A minibinder against ribosomal protein uL22

The starting design is a helical minibinder of 81 residues that rests mainly its third and fifth helices against a largely basic surface of large ribosomal subunit protein uL22 from Thermosynechococcus vestitus. All structures and binding effects described here are computed predictions, not measurements.

Target sequence: MVSTSSPTARACAKYVRMSPHKVRRVLDQLRGRTYRDALIMLRFMPYRACEPITKVLRSAAANATHNLGLDPATLVISQAYADQGPCLKRFRPRAQGRAYQIRKPTCHITIAVAPQNTADES

Starting binder sequence: PSEAVYAALDASLEGLSPEEREVFDQAVEEIRENNPEPGRSEAFDIIEDVVAENPEVMGKYSDEQLEDVEDDIYIYYLRQQ

A model of the two together, with the target as the first chain:
Amino acid sequence: MVSTSSPTARACAKYVRMSPHKVRRVLDQLRGRTYRDALIMLRFMPYRACEPITKVLRSAAANATHNLGLDPATLVISQAYADQGPCLKRFRPRAQGRAYQIRKPTCHITIAVAPQNTADES
Amino acid sequence: PSEAVYAALDASLEGLSPEEREVFDQAVEEIRENNPEPGRSEAFDIIEDVVAENPEVMGKYSDEQLEDVEDDIYIYYLRQQ
């Protein structure tokens, strides 16, 4: 019973009503940080994108705990990325005789966590 | 928030029309009226409602641009606390 790869746990949220560019700006700051540090950063950052990212991060950590028996205190964010989802199209109520189309961007947020001891150990 | 975040806010505020500034002020006032110590999620819910109530001012923005505007409104609120 030998694993040939580092244990990782991941979570994904699909169809998040937020542009991938805004989500990526936050995710870039989180990559490589410990789980605890990332939660602290997300709590104090003044951006709406932090809410769905926090939910996905907590889900990834919960998967690591429940499925792999990993201690959340040892987790590091190994992957954090957003894929572009479909743009939702809606017509806005017209102010004067014309309707116009608006595009609502979506994205799919994926976060993976792994134990710290896979990064370095002496 | 860092001083860099507030500096970026000042640049955004310089570009606002008077009507847009009024929407920012309305949102800040509604946040204060609803909860003396609101959480981030609660404040954004109020901001989204105020933006939706002002389509003649905010309707020119795409949804991606509104994400930036709503973040700026929240930072504007925090700065005044």

Binder R40 hydrogen bonds to the target backbone at L42, R43 and M45. Binder P1, F44, Y74 and I75 gather around target P46, Y47 and R48, while acidic binder side chains pair with target K22, R48 and K104.

The first variant makes the substitutions A52->D and P55->L, at binder positions with no steady target contact. The modelled interaction gets stronger, and this becomes the current lead, on which variants are built until another replaces it. D52 forms salt bridges with target R92 and K104, and both new residues lie against I102. Charge pairing and nonpolar contact may both contribute.

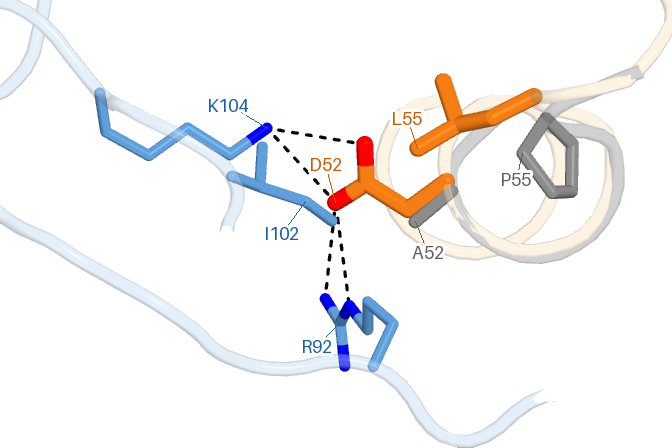
A52->D and P55->L beside target R92, I102 and K104, with old side chains gray, new ones orange and target residues blue. Here and below, any dashes link polar atoms that lie close in one sampled model; some don't hold up in repeat predictions, and the text doesn't count them.

D49->E lengthens an acid paired with target R92, and E64->Q neutralizes one that hydrogen bonds to target H21. The pair is probably disfavored by the calculation, so the lead stays. Q64 keeps its contact and E49 also reaches target R94, but binder D52 loses R92, suggesting that neighboring acids compete for it.

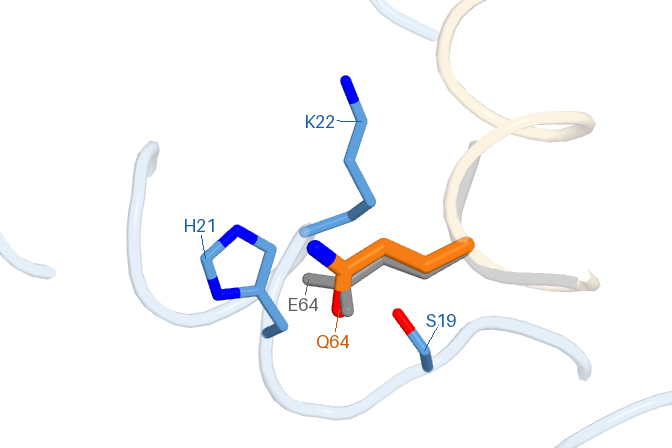
E64->Q near target S19, H21 and K22.

S41->Y, E67->Q and D68->Q come together. S41 grazes target E51, E67 hydrogen bonds to target S19, and D68 pairs with target K22 and R25. The variant is predicted to diminish binding greatly and is dropped. It cannot be placed reliably on the target. Lost charge or the tyrosine's bulk could be responsible.

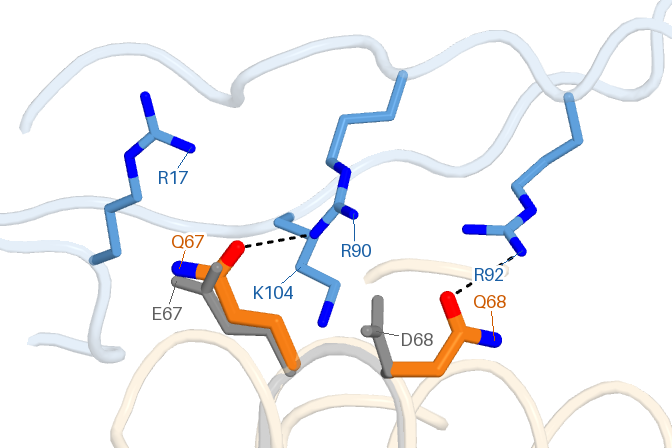
E67->Q and D68->Q, drawn with target R17, R90, R92 and K104.

F44->Y and D45->E alter a ring lying on target Y47 and R48 and an acid paired with R48, while D52->A removes the bridges to target R92 and K104. The calculation strongly disfavors the combination, which is discarded. No dependable arrangement emerges, so the loss cannot be traced to any one substitution.

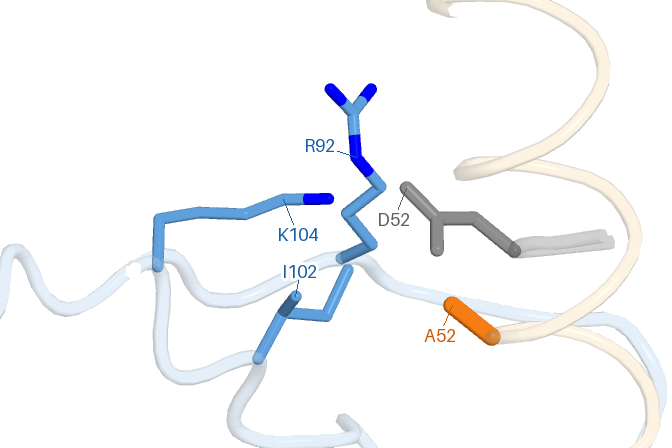
D52->A, drawn with target R92, I102 and K104.

D63->P replaces a fifth-helix residue that touches target P105. This substitution is predicted to boost binding greatly and joins the current lead. The proline rests against both R103 and P105 of the target. Its ring probably suits this patch better than a carboxylate, and may also steady the beginning of the helix.

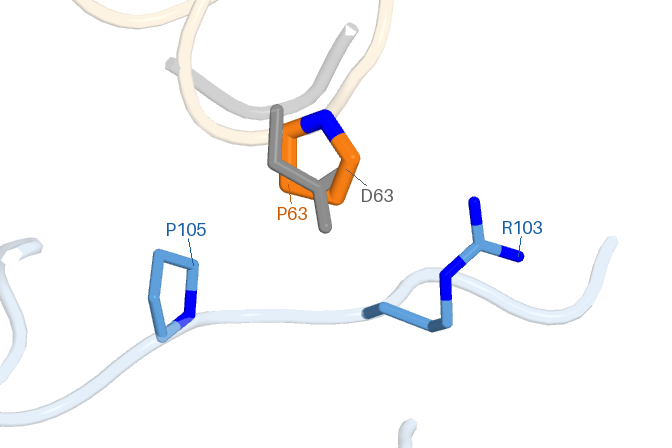
D63->P beside target R103 and P105.

R32->L and V69->I change residues with no lasting target contact. Predicted binding is essentially unchanged, and neither is kept. The new side chains also stay clear of the target, which may explain the indifference.

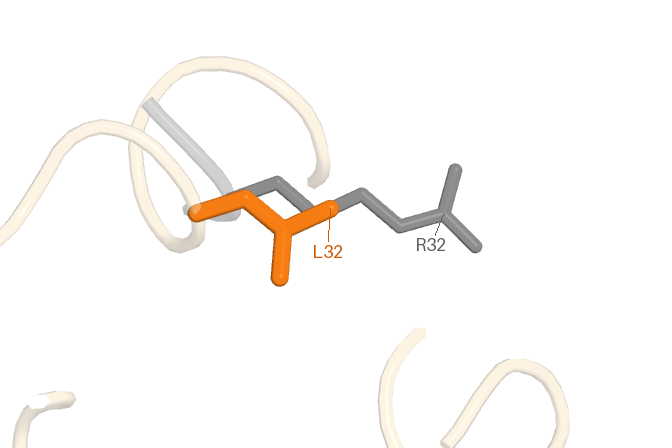
R32->L, with no target residue close enough to draw.

G15->K falls away from the interface, and its companion E64->D shortens an acid that only brushes target S19 and P105. The modelled interaction gets weaker, leaving the lead in place. K15 makes no steady contact, and D64 hydrogen bonds to S19. Elsewhere, salt bridges from binder D45 and D68 to target R48 and R25 disappear, perhaps outweighing that gain.

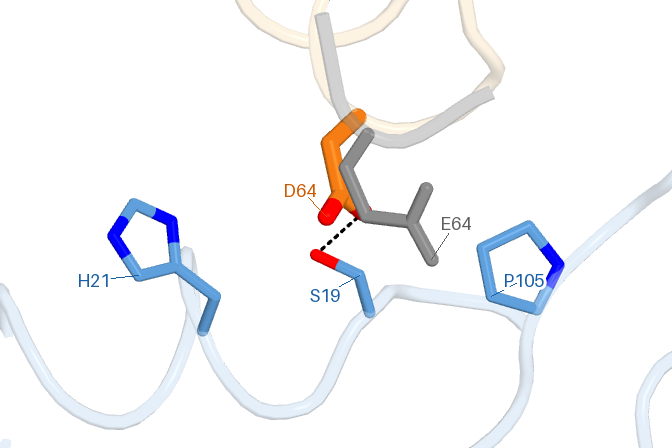
E64->D near target S19, H21 and P105.

A8->E and E22->A, at positions without steady contacts, accompany S41->G, which removes a side chain now resting on target E51. The calculation slightly favors this variant, making it the current lead. G41 hardly reaches E51 and the other new residues engage nothing steadily, so the contacts do not explain the gain.

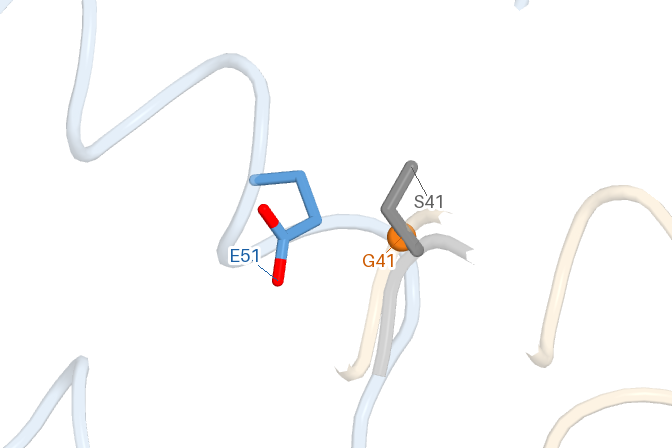
S41->G beside target E51.

V5->M enlarges a first-helix residue that just reaches target P46 and Y47. It is predicted to destabilize the complex and is not kept. Methionine sits more fully against both, but binder E67 loses contact with target M18. The extra bulk may shift how the binder is seated.

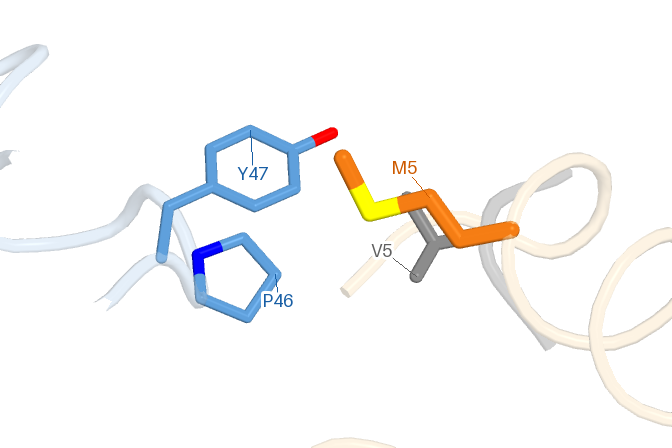
V5->M beside target P46 and Y47.

Another variant combines F44->Y, on target Y47 and R48, with D52->E, at target R92, I102 and K104, and E64->D, near target S19. The modelled interaction gets much weaker, and the lead stands. Y44 adds hydrogen bonds to the target backbone at P46 and R48, E52 keeps the salt bridges, and D64 bonds to S19. Although binder E67 loses target M18, the contacts give no clear reason for so large a decline.

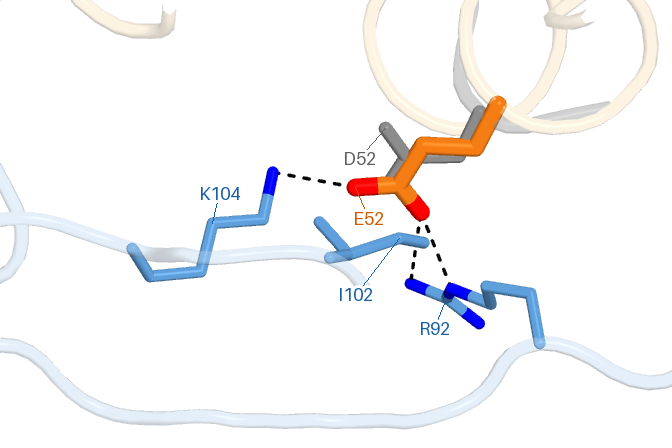
D52->E beside target R92, I102 and K104.

D52->A, made alone, removes the acid that bridges target R92 and K104 and touches I102. It is predicted to diminish binding, so aspartate stays. Alanine scarcely reaches R92, and although binder E56 picks up that arginine, binder E48 loses bridges to target R17 and K104. An acid at position 52 appears to support the wider charge network.

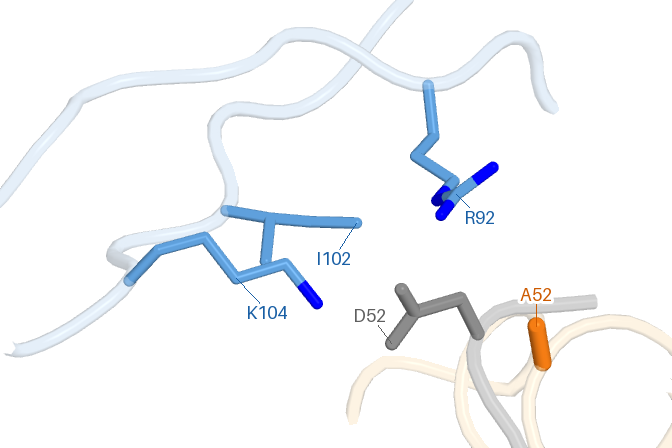
D52->A beside target R92, I102 and K104.

G41->S restores serine where glycine skims target E51. The calculation shows no real preference, and glycine remains. Serine settles against E51 again, a contact that seems to matter little.

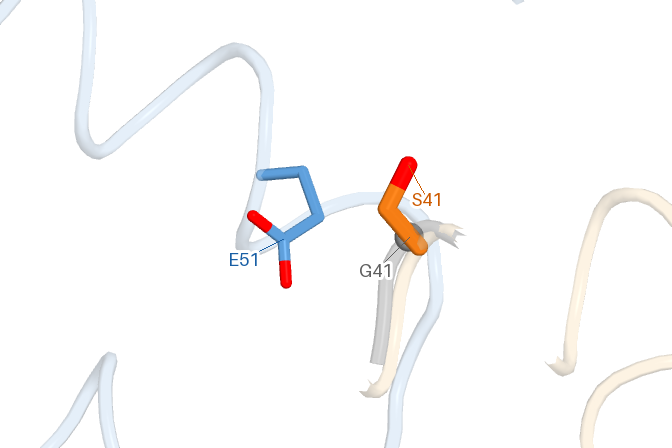
G41->S beside target E51.

E8->A reverts a position without steady contact, while D52->E lengthens the acid paired with target R92 and K104. The modelled interaction holds about level, and the lead is unchanged. E52 retains both partners and still touches target I102, suggesting that either acid can serve here.

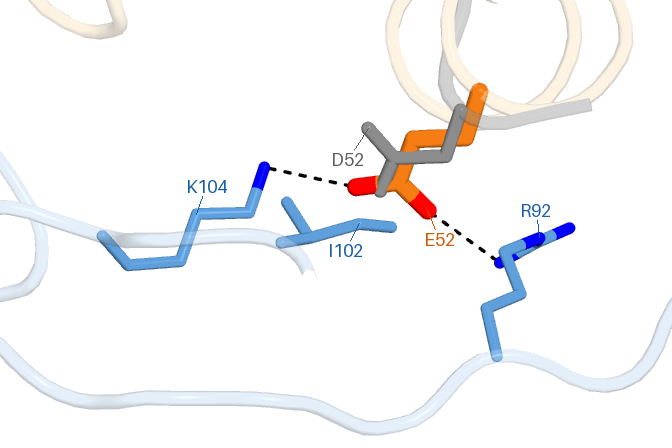
D52->E near target R92, I102 and K104.

R40->F replaces the arginine that bonds to the target backbone at L42, R43 and M45 and pairs with E51. The substitution is predicted to destabilize the complex severely and is rejected. The binder no longer finds a well-defined position. Phenylalanine offers neither side-chain hydrogen bond donors nor charge, so a polar anchor has probably been lost.

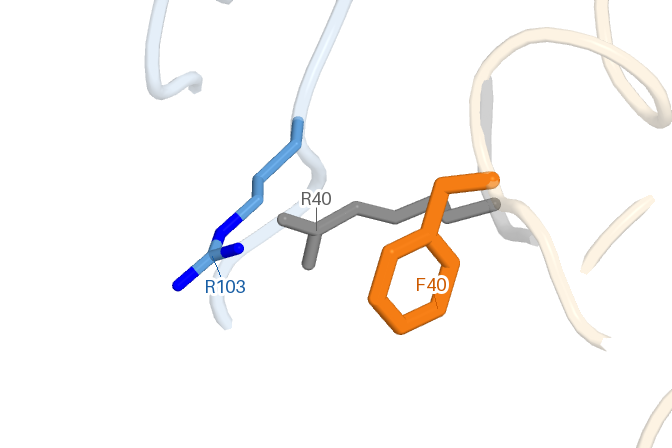
R40->F, drawn with target R103.

E37->I changes a binder loop residue that has no steady partner on the target. The calculation disfavors it, and glutamate is retained. Isoleucine has no partner either, so direct contacts offer no explanation. Reduced negative charge or an altered loop near binder R40 might be involved.

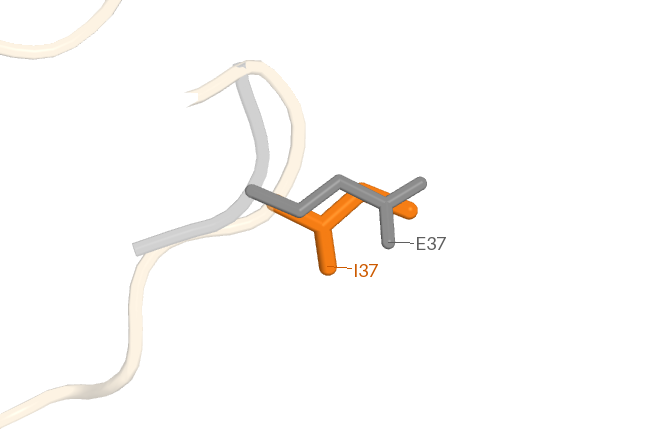
E37->I, with no target residue close enough to draw.

D52->E and E64->D are paired on their own, altering the acid at target R92 and K104 and the one grazing target S19. Together they are predicted to diminish binding and are not adopted. E52 additionally reaches target R90 and D64 hydrogen bonds to S19, so added contacts again fail to track the outcome. Because E52 is tolerated alongside E8->A, suspicion falls on D64. The steeper decline when F44->Y accompanies this same pair suggests that the tyrosine carries its own cost, perhaps from burying a hydroxyl.

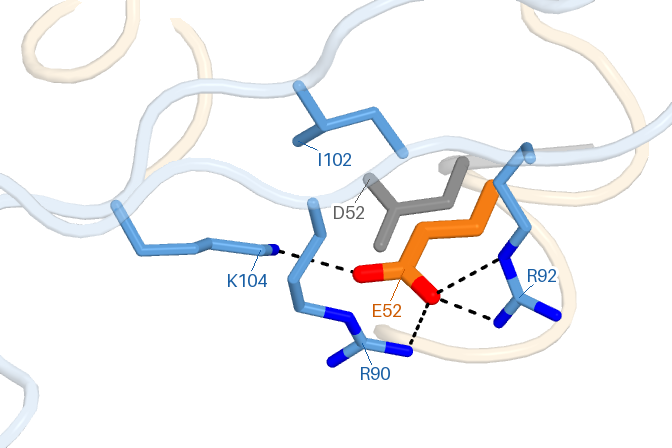
D52->E among target R90, R92, I102 and K104.

P1->W and Y74->P change residues lying on target P46, and D52->W replaces the acid at target R92 and K104. This variant is heavily disfavored by the calculation and is set aside. Its placement is too uncertain to read contacts from. A proline within the fifth helix, lost charge and added bulk are all plausible causes.

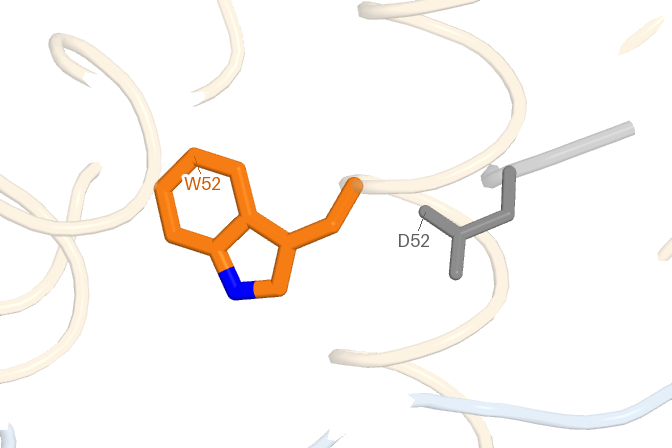
D52->W, with no target residue close enough to draw.

The best design overall carries A8->E, E22->A, S41->G, A52->D, P55->L and D63->P. It has a confidently modelled interface and is predicted to bind far better than the starting design.

Final binder sequence: PSEAVYAELDASLEGLSPEERAVFDQAVEEIRENNPEPGRGEAFDIIEDVVDENLEVMGKYSPEQLEDVEDDIYIYYLRQQ

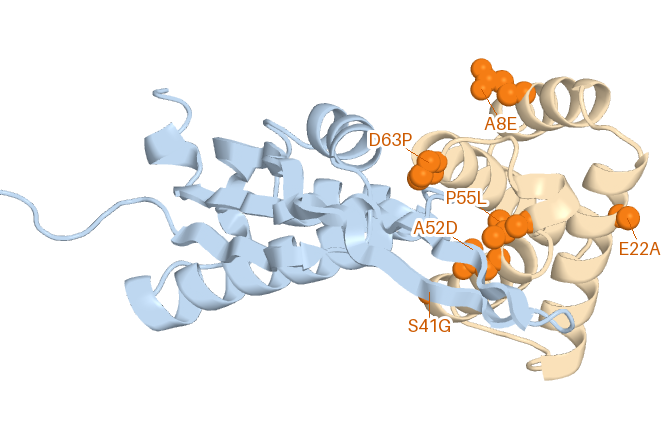
The final complex, with the target pale blue, the binder pale orange and side chains that differ from the start as orange spheres.

Against this target, the predictions favor a binder that meets the basic surface with well-placed acids. These include binder E48 and E70 at target R48, D49 at target R92, an acid at position 52 between target R92 and K104, and E67, D68 and D71 around target S19, K22 and R25. Binder position 40 calls for arginine, to meet the target backbone and E51. Nonpolar contacts complete the fit: binder F44 on target Y47 and R48, binder P1, Y74 and I75 on target P46, and especially proline at 63 on target R103 and P105. Binder L55 covers target I102, though its separate contribution is untested.

The predictions argue against removing the acid at binder position 52, placing phenylalanine at 40, or introducing methionine at 5 or isoleucine at 37. Less directly, from combined substitutions, they discourage tyrosine at 44, aspartate at 64, neutral amides at 67 and 68, and proline at 74. An added hydrogen bond or salt bridge does not by itself ensure a stronger modelled interaction.